Fitting a nanobody to the helical face of a DUF86 protein

A surface that mixes oily side chains with acidic ones sets a binder two tasks at once. It has to cover the nonpolar groups while leaving the neighboring carboxylates either in water or next to a polar partner. The target here, a DUF86 domain-containing protein from Actinomycetota, offers such a site: a mostly helical face where valine, methionine and isoleucine lie among aspartates, a glutamate and a tyrosine.

The target sequence: MRADTQLLDDVLAASAAIESHLTRGTLADGLVFDAVRVRLSEIGEAVKDIDPTLLANEPDIPWIDVARMRDHLAHRYFDTDHAIVSATVEYDLPPLIAAVQRLKTSGQN

The starting binder, a nanobody of 115 residues: QLQLVESGGGLVQAGGSMRLSCAASRNISKYLLGWHRQAPGKQRELVAKIISKRTDYADSVKGRFTISRDNTKNTVYLQMNSLKVEDTAVYYCAAYRGFYGEEYWGQGTQVTVSS

Co-folded model of the target and the binder:
């Protein structure tokens, strides 16, 4: 309830932080890359705690994989995670943000 | 699962040109796509990558190779010009998908540049 609203806001805040980091540099910069990885992990941790029945209202988002983002990034020793992080930021983050915004609106109705 | 199949490899004379194709089994519009190569006895190296409208190239191929994609055909291309003997390798297509943590590879196509 109140926790889900705060968790959805945490997702949006971490997403905004990613956008802010990327105005300062690119993912080729190790400091920017590490900051973005941290924010993606925060999104995953927040999603873990959201009521699955709420998330089911947005079935096109791979919520299980989003929740596992920390594990996805931790298990890649050869920095293929640059490609994963880049693809996530470019292609997957915008639909996630839109879905989270819809979930906040639907929760009010 | 995404399947990737490379084609267009073969034998070519130094100074020549060749175009590689990589056909994907489903929509690739949300993937980072890349070409890698592995010469005998060497480590696999990134040659070119494309994400959205941005491209990036290994220094050894800049100005000679061009990566492109056609999302309507689910295909990524590598145009290789001014080929050198050093470009001889097996060329692999790769696709990376974000939240899924997905990484897919083709089986490779041989490119052999003769002097």
């Amino acid at each position: 309830m109140r926790a889900d609203t705060q968790l959805l806001d945490d997702v949006l805040a971490a997403s905004a932080a990613i956008e802010s980091h990327l105005t300062r540099g690119t993912l080729a910069d190790g400091l920017v890359f590490d900051a973005v990885r941290v924010r993606l992990s925060e999104i995953g941790e927040a999603v873990k705690d959201i009521d699955p029945t709420l998330l089911a209202n947005e079935p096109d988002i791979p919520w299980i994989d989003v929740a596992r983002m920390r594990d996805h990034l931790a298990h890649r020793y050869f920095d293929t995670d640059h490609a994963i992080v880049s693809a996530t930021v470019e292609y997957d983050l915008p639909p996630l943000i839109a879905a989270v915004q819809r979930l906040k609106t639907s929760g009010q109705n | 699962q995404l399947q990737l199949v490379e084609s267009g490899g073969g034998l070519v004379q130094a100074g020549g040109s060749m175009r590689l194709s990589c056909a994907a089994s489903r929509n690739i519009s949300k993937y980072l796509l890349g070409w890698h190569r592995q010469a005998p006895g060497k480590q696999r190296e990134l040659v070119a990558k494309i994400i959205s409208k941005r491209t990036d190239y290994a220094d050894s191929v800049k100005g000679r190779f061009t990566i492109s994609r056609d999302n309507t055909k689910n295909t990524v291309y590598l145009q290789m010009n001014s080929l050198k003997v050093e470009d001889t390798a097996v060329y692999y297509c790769a696709a990376y998908r974000g939240f899924y943590g997905e990484e897919y590879w083709g089986q490779g196509t041989q490119v052999t540049v003769s002097s």

All structures and outcomes below are computed predictions rather than measurements, and real binding may differ. Residues are numbered sequentially along each chain, not by an antibody scheme.

At the start, all three binding loops reach the target. In CDR1, K30 lies against target Y91 and L32 against target A83. In CDR2, I51 covers target S86, E90 and Y91, while R54 forms a salt bridge with E90. In CDR3, F99 settles among nonpolar target residues including V66, M69 and L96. Each round makes substitutions in the best design so far, called the parent sequence.

Round 1 makes K30->W/R97->N/G98->Y, and the variant is predicted to bind far worse than the parent sequence. Before the change, K30 rests on target Y91, while in CDR3 R97 only grazes the target and G98 has a backbone hydrogen bond to target D92. Afterward the binder cannot be placed reliably, and no single substitution can be blamed.

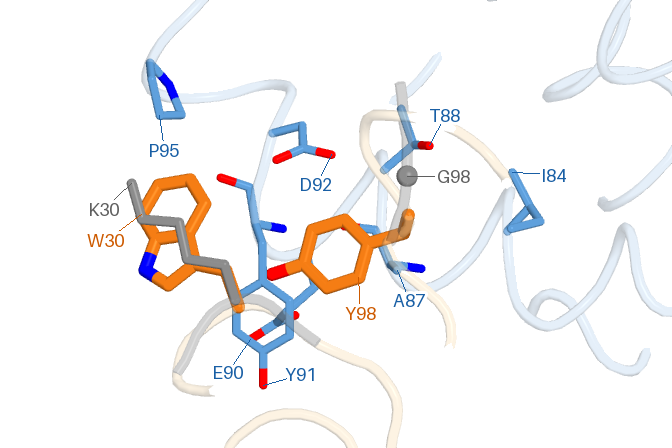
K30->W and G98->Y near target I84, Y91 and D92, with the variant laid onto the parent's pose, old side chains in gray, new ones in orange and target residues in blue. Dashes in these pictures mark polar contacts in a single prediction; the discussion ignores those that don't recur across predictions.

Round 2 tests L32->E/Y96->V, and the predicted effect on binding is favorable. E32 keeps the leucine's contact with target A83 and adds a hydrogen bond to target S86. In CDR3, V96 covers target T80, A83 and I84, as the tyrosine did. Elsewhere, binder R44 and W105 reach target F78 and binder E103 bonds to target T80, while G98 loses its bond to target D92 and F99 leaves target L93. A partner for the serine hydroxyl and a more compact residue at 96 may both help. The pair is carried forward.

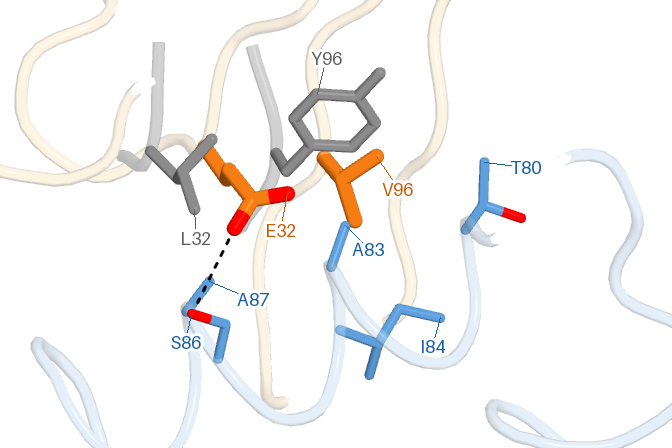
L32->E and Y96->V beside target T80, A83, I84 and S86.

In round 3 the binder is changed by G98->L, and what follows is a large impairment in predicted binding. The glycine sits just within reach of target M69, I84, A87, T88 and D92, whereas the leucine variant has no dependable binding position. There is probably little room for a side chain here, or the loop needs a backbone shape that glycine adopts easily.

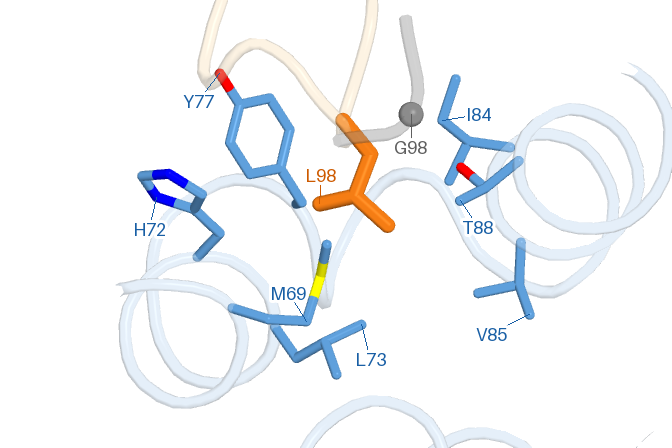
G98->L with target M69, H72, I84 and T88.

Round 4 brings K30->V/I51->Y, which is expected to lose heavily to the parent sequence. V30 gives up the lysine's contact with target Y91. Where I51 spread over target S86, A87, E90 and Y91, the tyrosine meets only Y91, and binder E32 comes away from target A83 and S86. The bulky ring may push the binder off this helix, though the shorter residue at 30 could also matter.

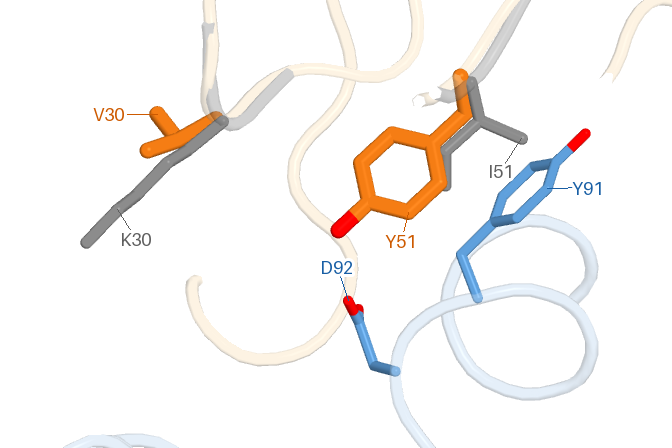
K30->V and I51->Y near target Y91 and D92, with the old binder laid onto the new pose.

Grafting E32->V/S52->F onto the parent sequence in round 5 greatly loosens its modelled grip. In the parent, E32 hydrogen bonds to target S86, and S52 in CDR2 bonds to target E90 and, through the backbone, Y91. The variant finds no convincing fit. Neither new side chain can hydrogen bond, which may be part of the cost.

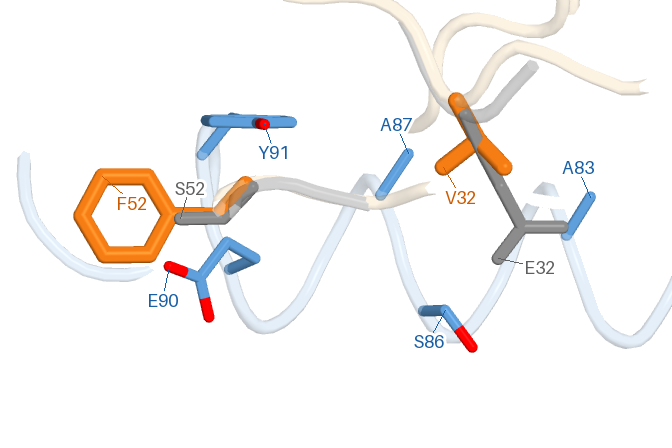
E32->V and S52->F with target A83, S86, E90 and Y91.

In round 6, the expected effect of Y100->E is stronger binding. This CDR3 position trades contact with target P62 for contact with target D65, while neighboring F99 picks up P62 and loses a backbone hydrogen bond to target T88. The new carboxylate lies close to target D65 and D92, where it ought to be repelled, so the contacts do not readily explain the gain. E100 joins the parent sequence.

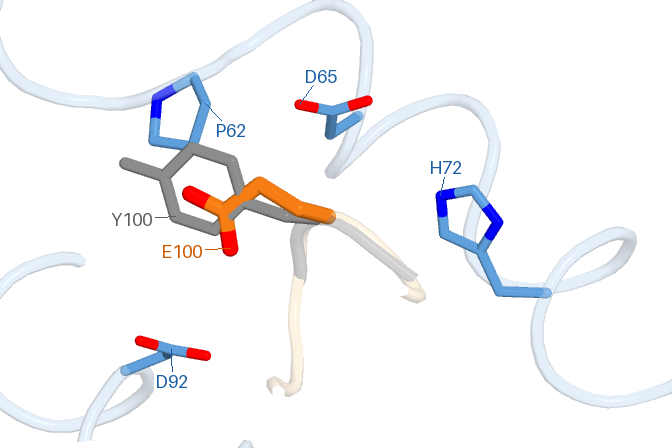
Y100->E among target P62, D65, H72 and D92.

Round 7 makes E100->L, which is predicted to bind far worse than the new parent. Leucine removes the close approach of like charges and touches both P62 and D65 on the target, so again the contacts give no clear reason. Since glutamate outperforms both tyrosine and leucine, the position may prefer a strongly water-loving side chain.

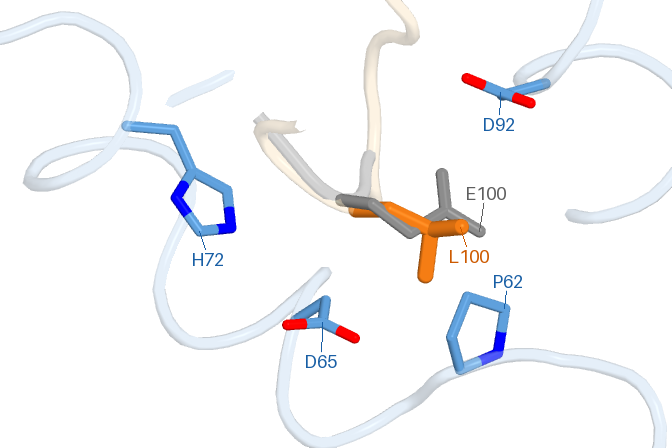
E100->L among target P62, D65, H72 and D92.

Round 8 evaluates V96->P/F99->V, and the computed verdict is strongly unfavorable. In the parent, V96 lies on target T80, A83 and I84, and F99 contacts target P62, V66, M69, T88, D92 and L96. No trustworthy complex emerges for the variant. Proline may distort the base of CDR3, and valine is probably too short to replace the ring.

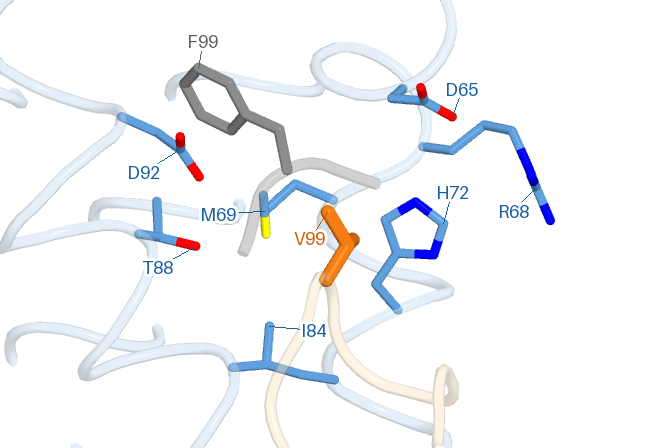
F99->V near target M69, H72, T88 and D92, with the variant laid onto the parent's pose.

Round 9 changes the binder by E32->L, and predicted binding is impaired. Both side chains touch target A83, and the earlier hydrogen bond to target S86 is absent from this parent's model, so no lost contact accounts for the result. A polar residue may simply suit the neighborhood of that serine better.

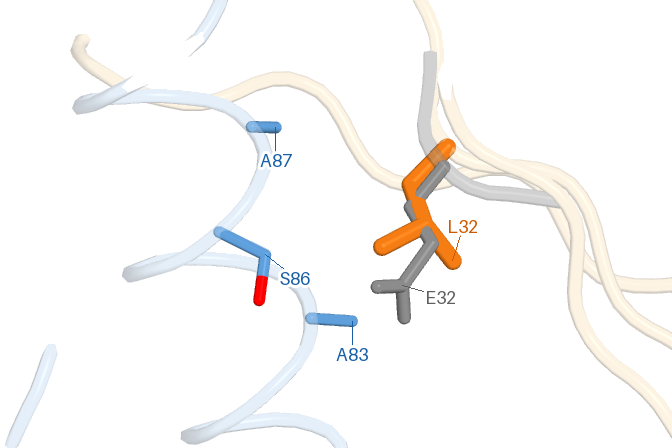
E32->L beside target A83, S86 and A87.

In round 10, F99->N/E100->T/G101->Y is expected to lose to the parent sequence by a wide margin. The parent has F99 in its nonpolar pocket, E100 against target D65, and G101 brushing target H72 and I84. The variant's placement is uncertain. A small amide seems a poor match for that pocket, but any of these substitutions could contribute.

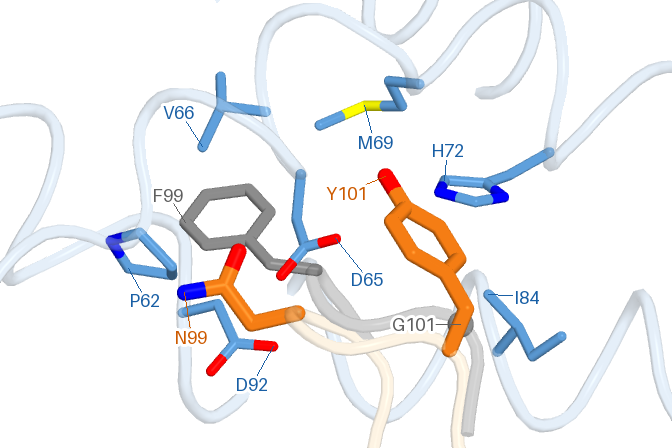
F99->N and G101->Y with target V66, M69, H72 and I84.

Round 11 puts E32->L/V96->L into the parent sequence, sharply loosening its predicted hold. The original residues both lie against target A83, with V96 also reaching target T80 and I84, and the double leucine variant does not dock convincingly. The drop exceeds that for E32->L alone, which suggests that L96 adds harm of its own.

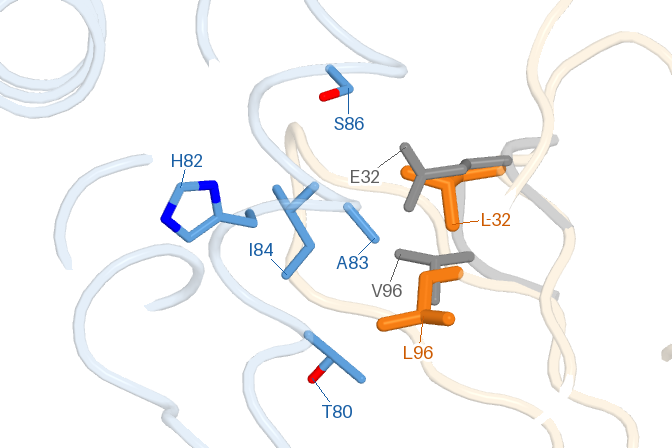
E32->L and V96->L near target T80, A83, I84 and S86, with the variant laid onto the parent's pose.

The expected effect of E32->A/I51->N/F99->M in round 12 is much weaker binding. These substitutions alter a contact in every loop: E32 on target A83, I51 on the helix around target E90, and F99 in the pocket by target V66 and M69. Lost nonpolar packing is a plausible cause, but there is no reliable structure to confirm it.

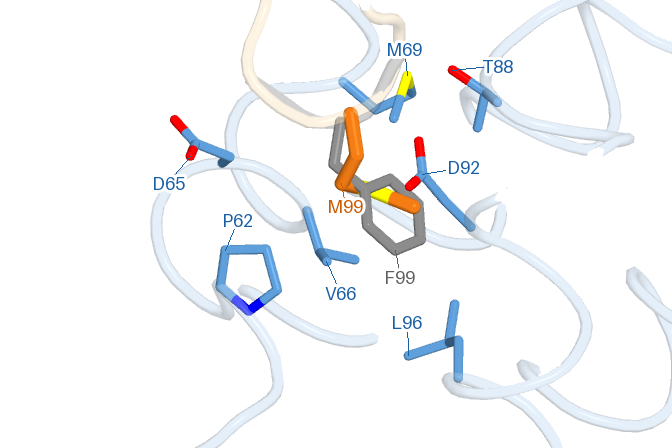
F99->M among target P62, V66, M69, T88 and L96.

Round 13 makes I51->V/S52->G/G101->A, and the result is predicted to bind better than the parent sequence. V51 keeps target S86, E90 and Y91 while letting go of A87. G52 no longer leans on target E90 but retains the backbone hydrogen bond to Y91. A101 now packs against target H72 and I84, which the glycine only brushed.

Farther away, binder K49 gains a hydrogen bond to target H82, framework residue R69 gains one to target Y91, and binder R97 forms a salt bridge with target D92. Binder S29 loses its backbone bond to Y91. A slimmer CDR2 may let the binder settle differently while the new methyl fills a gap, though the contributions cannot be separated. All three substitutions are carried forward.

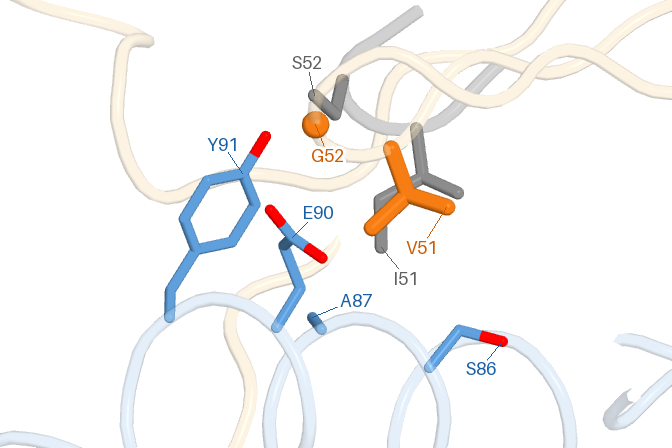
I51->V and S52->G beside target S86, A87, E90 and Y91.

Round 14 tests V51->T/G52->R, and the prediction is strongly unfavorable. Threonine resembles valine in shape but swaps a methyl for a hydroxyl, and it only skims target E90. R52 lies against target Y91 without the backbone hydrogen bond. Binder G98 regains its bond to target D92, but binder E32, K49 and R97 lose their links to target A83, H82 and D92, respectively. Added polarity at 51, bulk at 52, or both may unseat the binder.

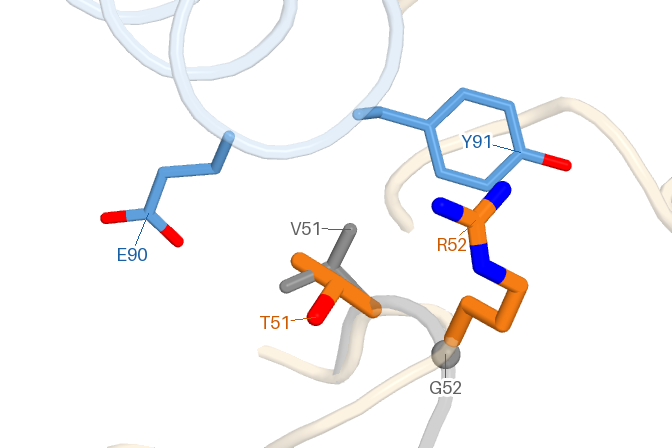
V51->T and G52->R near target E90 and Y91, with the old binder laid onto the new pose.

Round 15 changes the binder by S29->R, with essentially no net effect on predicted binding. Either residue at this CDR1 position only grazes target Y91, so the long arginine probably points into water. Binder E32 recovers its hydrogen bond to target S86, but the parent sequence stays as it is.

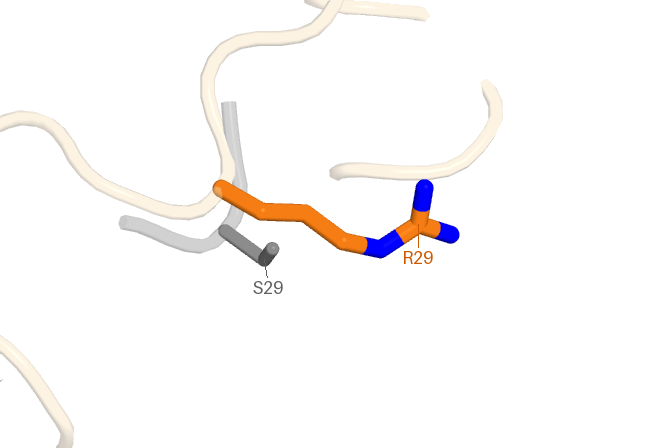
S29->R, with no target residue close enough to be drawn.

In round 16, V96->L is expected to lose badly to the parent sequence. Valine sits on target A83 and I84, while leucine leaves the binder without a credible placement. Size alone is an unlikely reason, since the starting design docks with tyrosine here. Valine's branching close to the backbone may better support the base of CDR3.

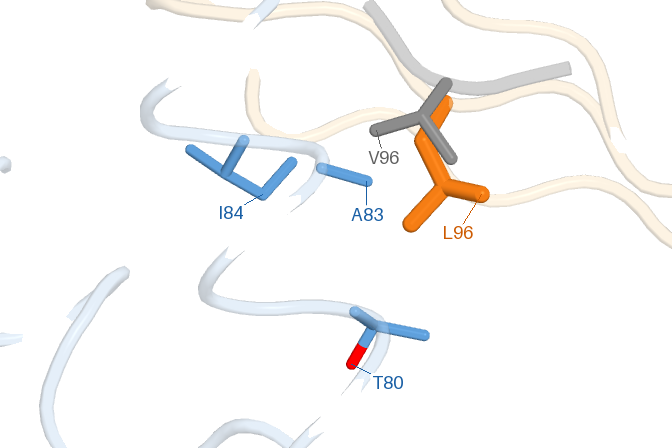
V96->L beside target T80, A83 and I84.

Introducing Y31->N in round 17 leaves the modelled grip about the same. This CDR1 position makes only glancing contact with target Y91 before and after, which probably explains its tolerance. Target S86 gains a hydrogen bond from binder E32 and loses contact with binder V51. The parent sequence keeps Y31.

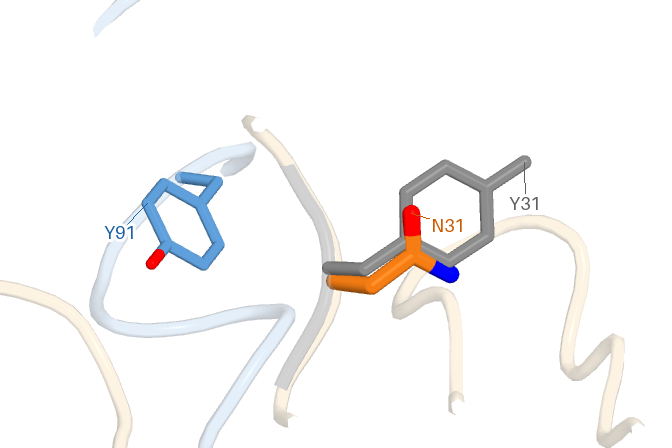
Y31->N near target Y91.

In round 18, the expected effect of K30->I/V51->Y/F99->N is much weaker binding. The parent uses K30 and V51 to flank target Y91 and F99 to fill the pocket, and the variant has no well-defined bound position. Disturbing both regions at once is the likely cause, with each substitution's share unknown.

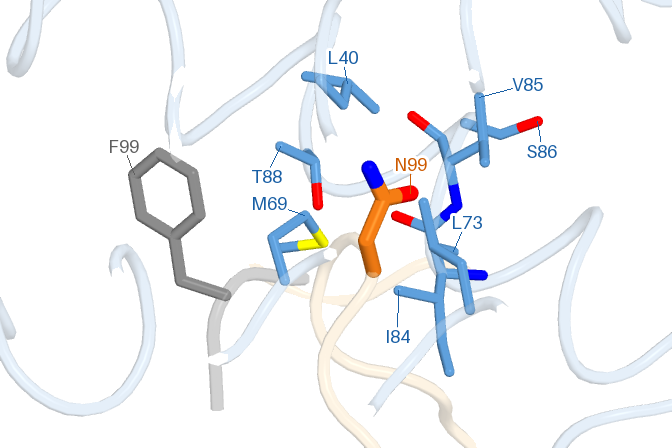
F99->N near target M69, L73, I84 and T88, with the variant laid onto the parent's pose.

The best design overall comes from round 13. It carries L32->E/I51->V/S52->G/Y96->V/Y100->E/G101->A and is predicted to bind far better than the start, with moderate confidence in the modelled interface.

Its sequence: QLQLVESGGGLVQAGGSMRLSCAASRNISKYELGWHRQAPGKQRELVAKIVGKRTDYADSVKGRFTISRDNTKNTVYLQMNSLKVEDTAVYYCAAVRGFEAEEYWGQGTQVTVSS

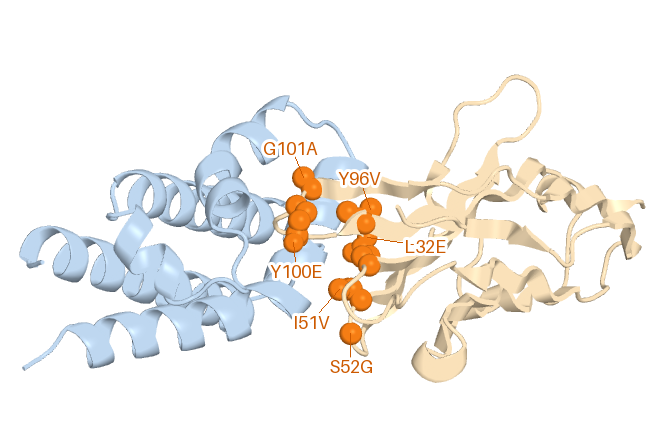
The whole final complex, with the target in pale blue, the binder in pale orange and the side chains that differ from the start as orange spheres.

For this target, the predictions favor a CDR3 that places F99 among target V66, M69 and L96, with backbone hydrogen bonds to target H72 and D92. Every variant lacking that ring fares far worse, though each also carries other substitutions. Around it they favor small residues: valine at 96 over target A83 and I84, glycine at 98, and alanine at 101 against target H72 and I84. Around target Y91, the favored combination is binder K30, a compact nonpolar residue at 51 and glycine at 52.

Polar residues complete the modelled interface, with binder R54, R97 and E103 pairing with target E90, D92 and R76, respectively. Glutamate is favored at binder positions 32 and 100, the latter despite nearby acids, while 29 and 31 tolerate the changes tried. The predictions argue against leucine at 32, 96, 98 or 100 and, on the less direct evidence of combined substitutions, against bulky residues at 51 or 52, polar ones at 51, and giving up the phenylalanine at 99.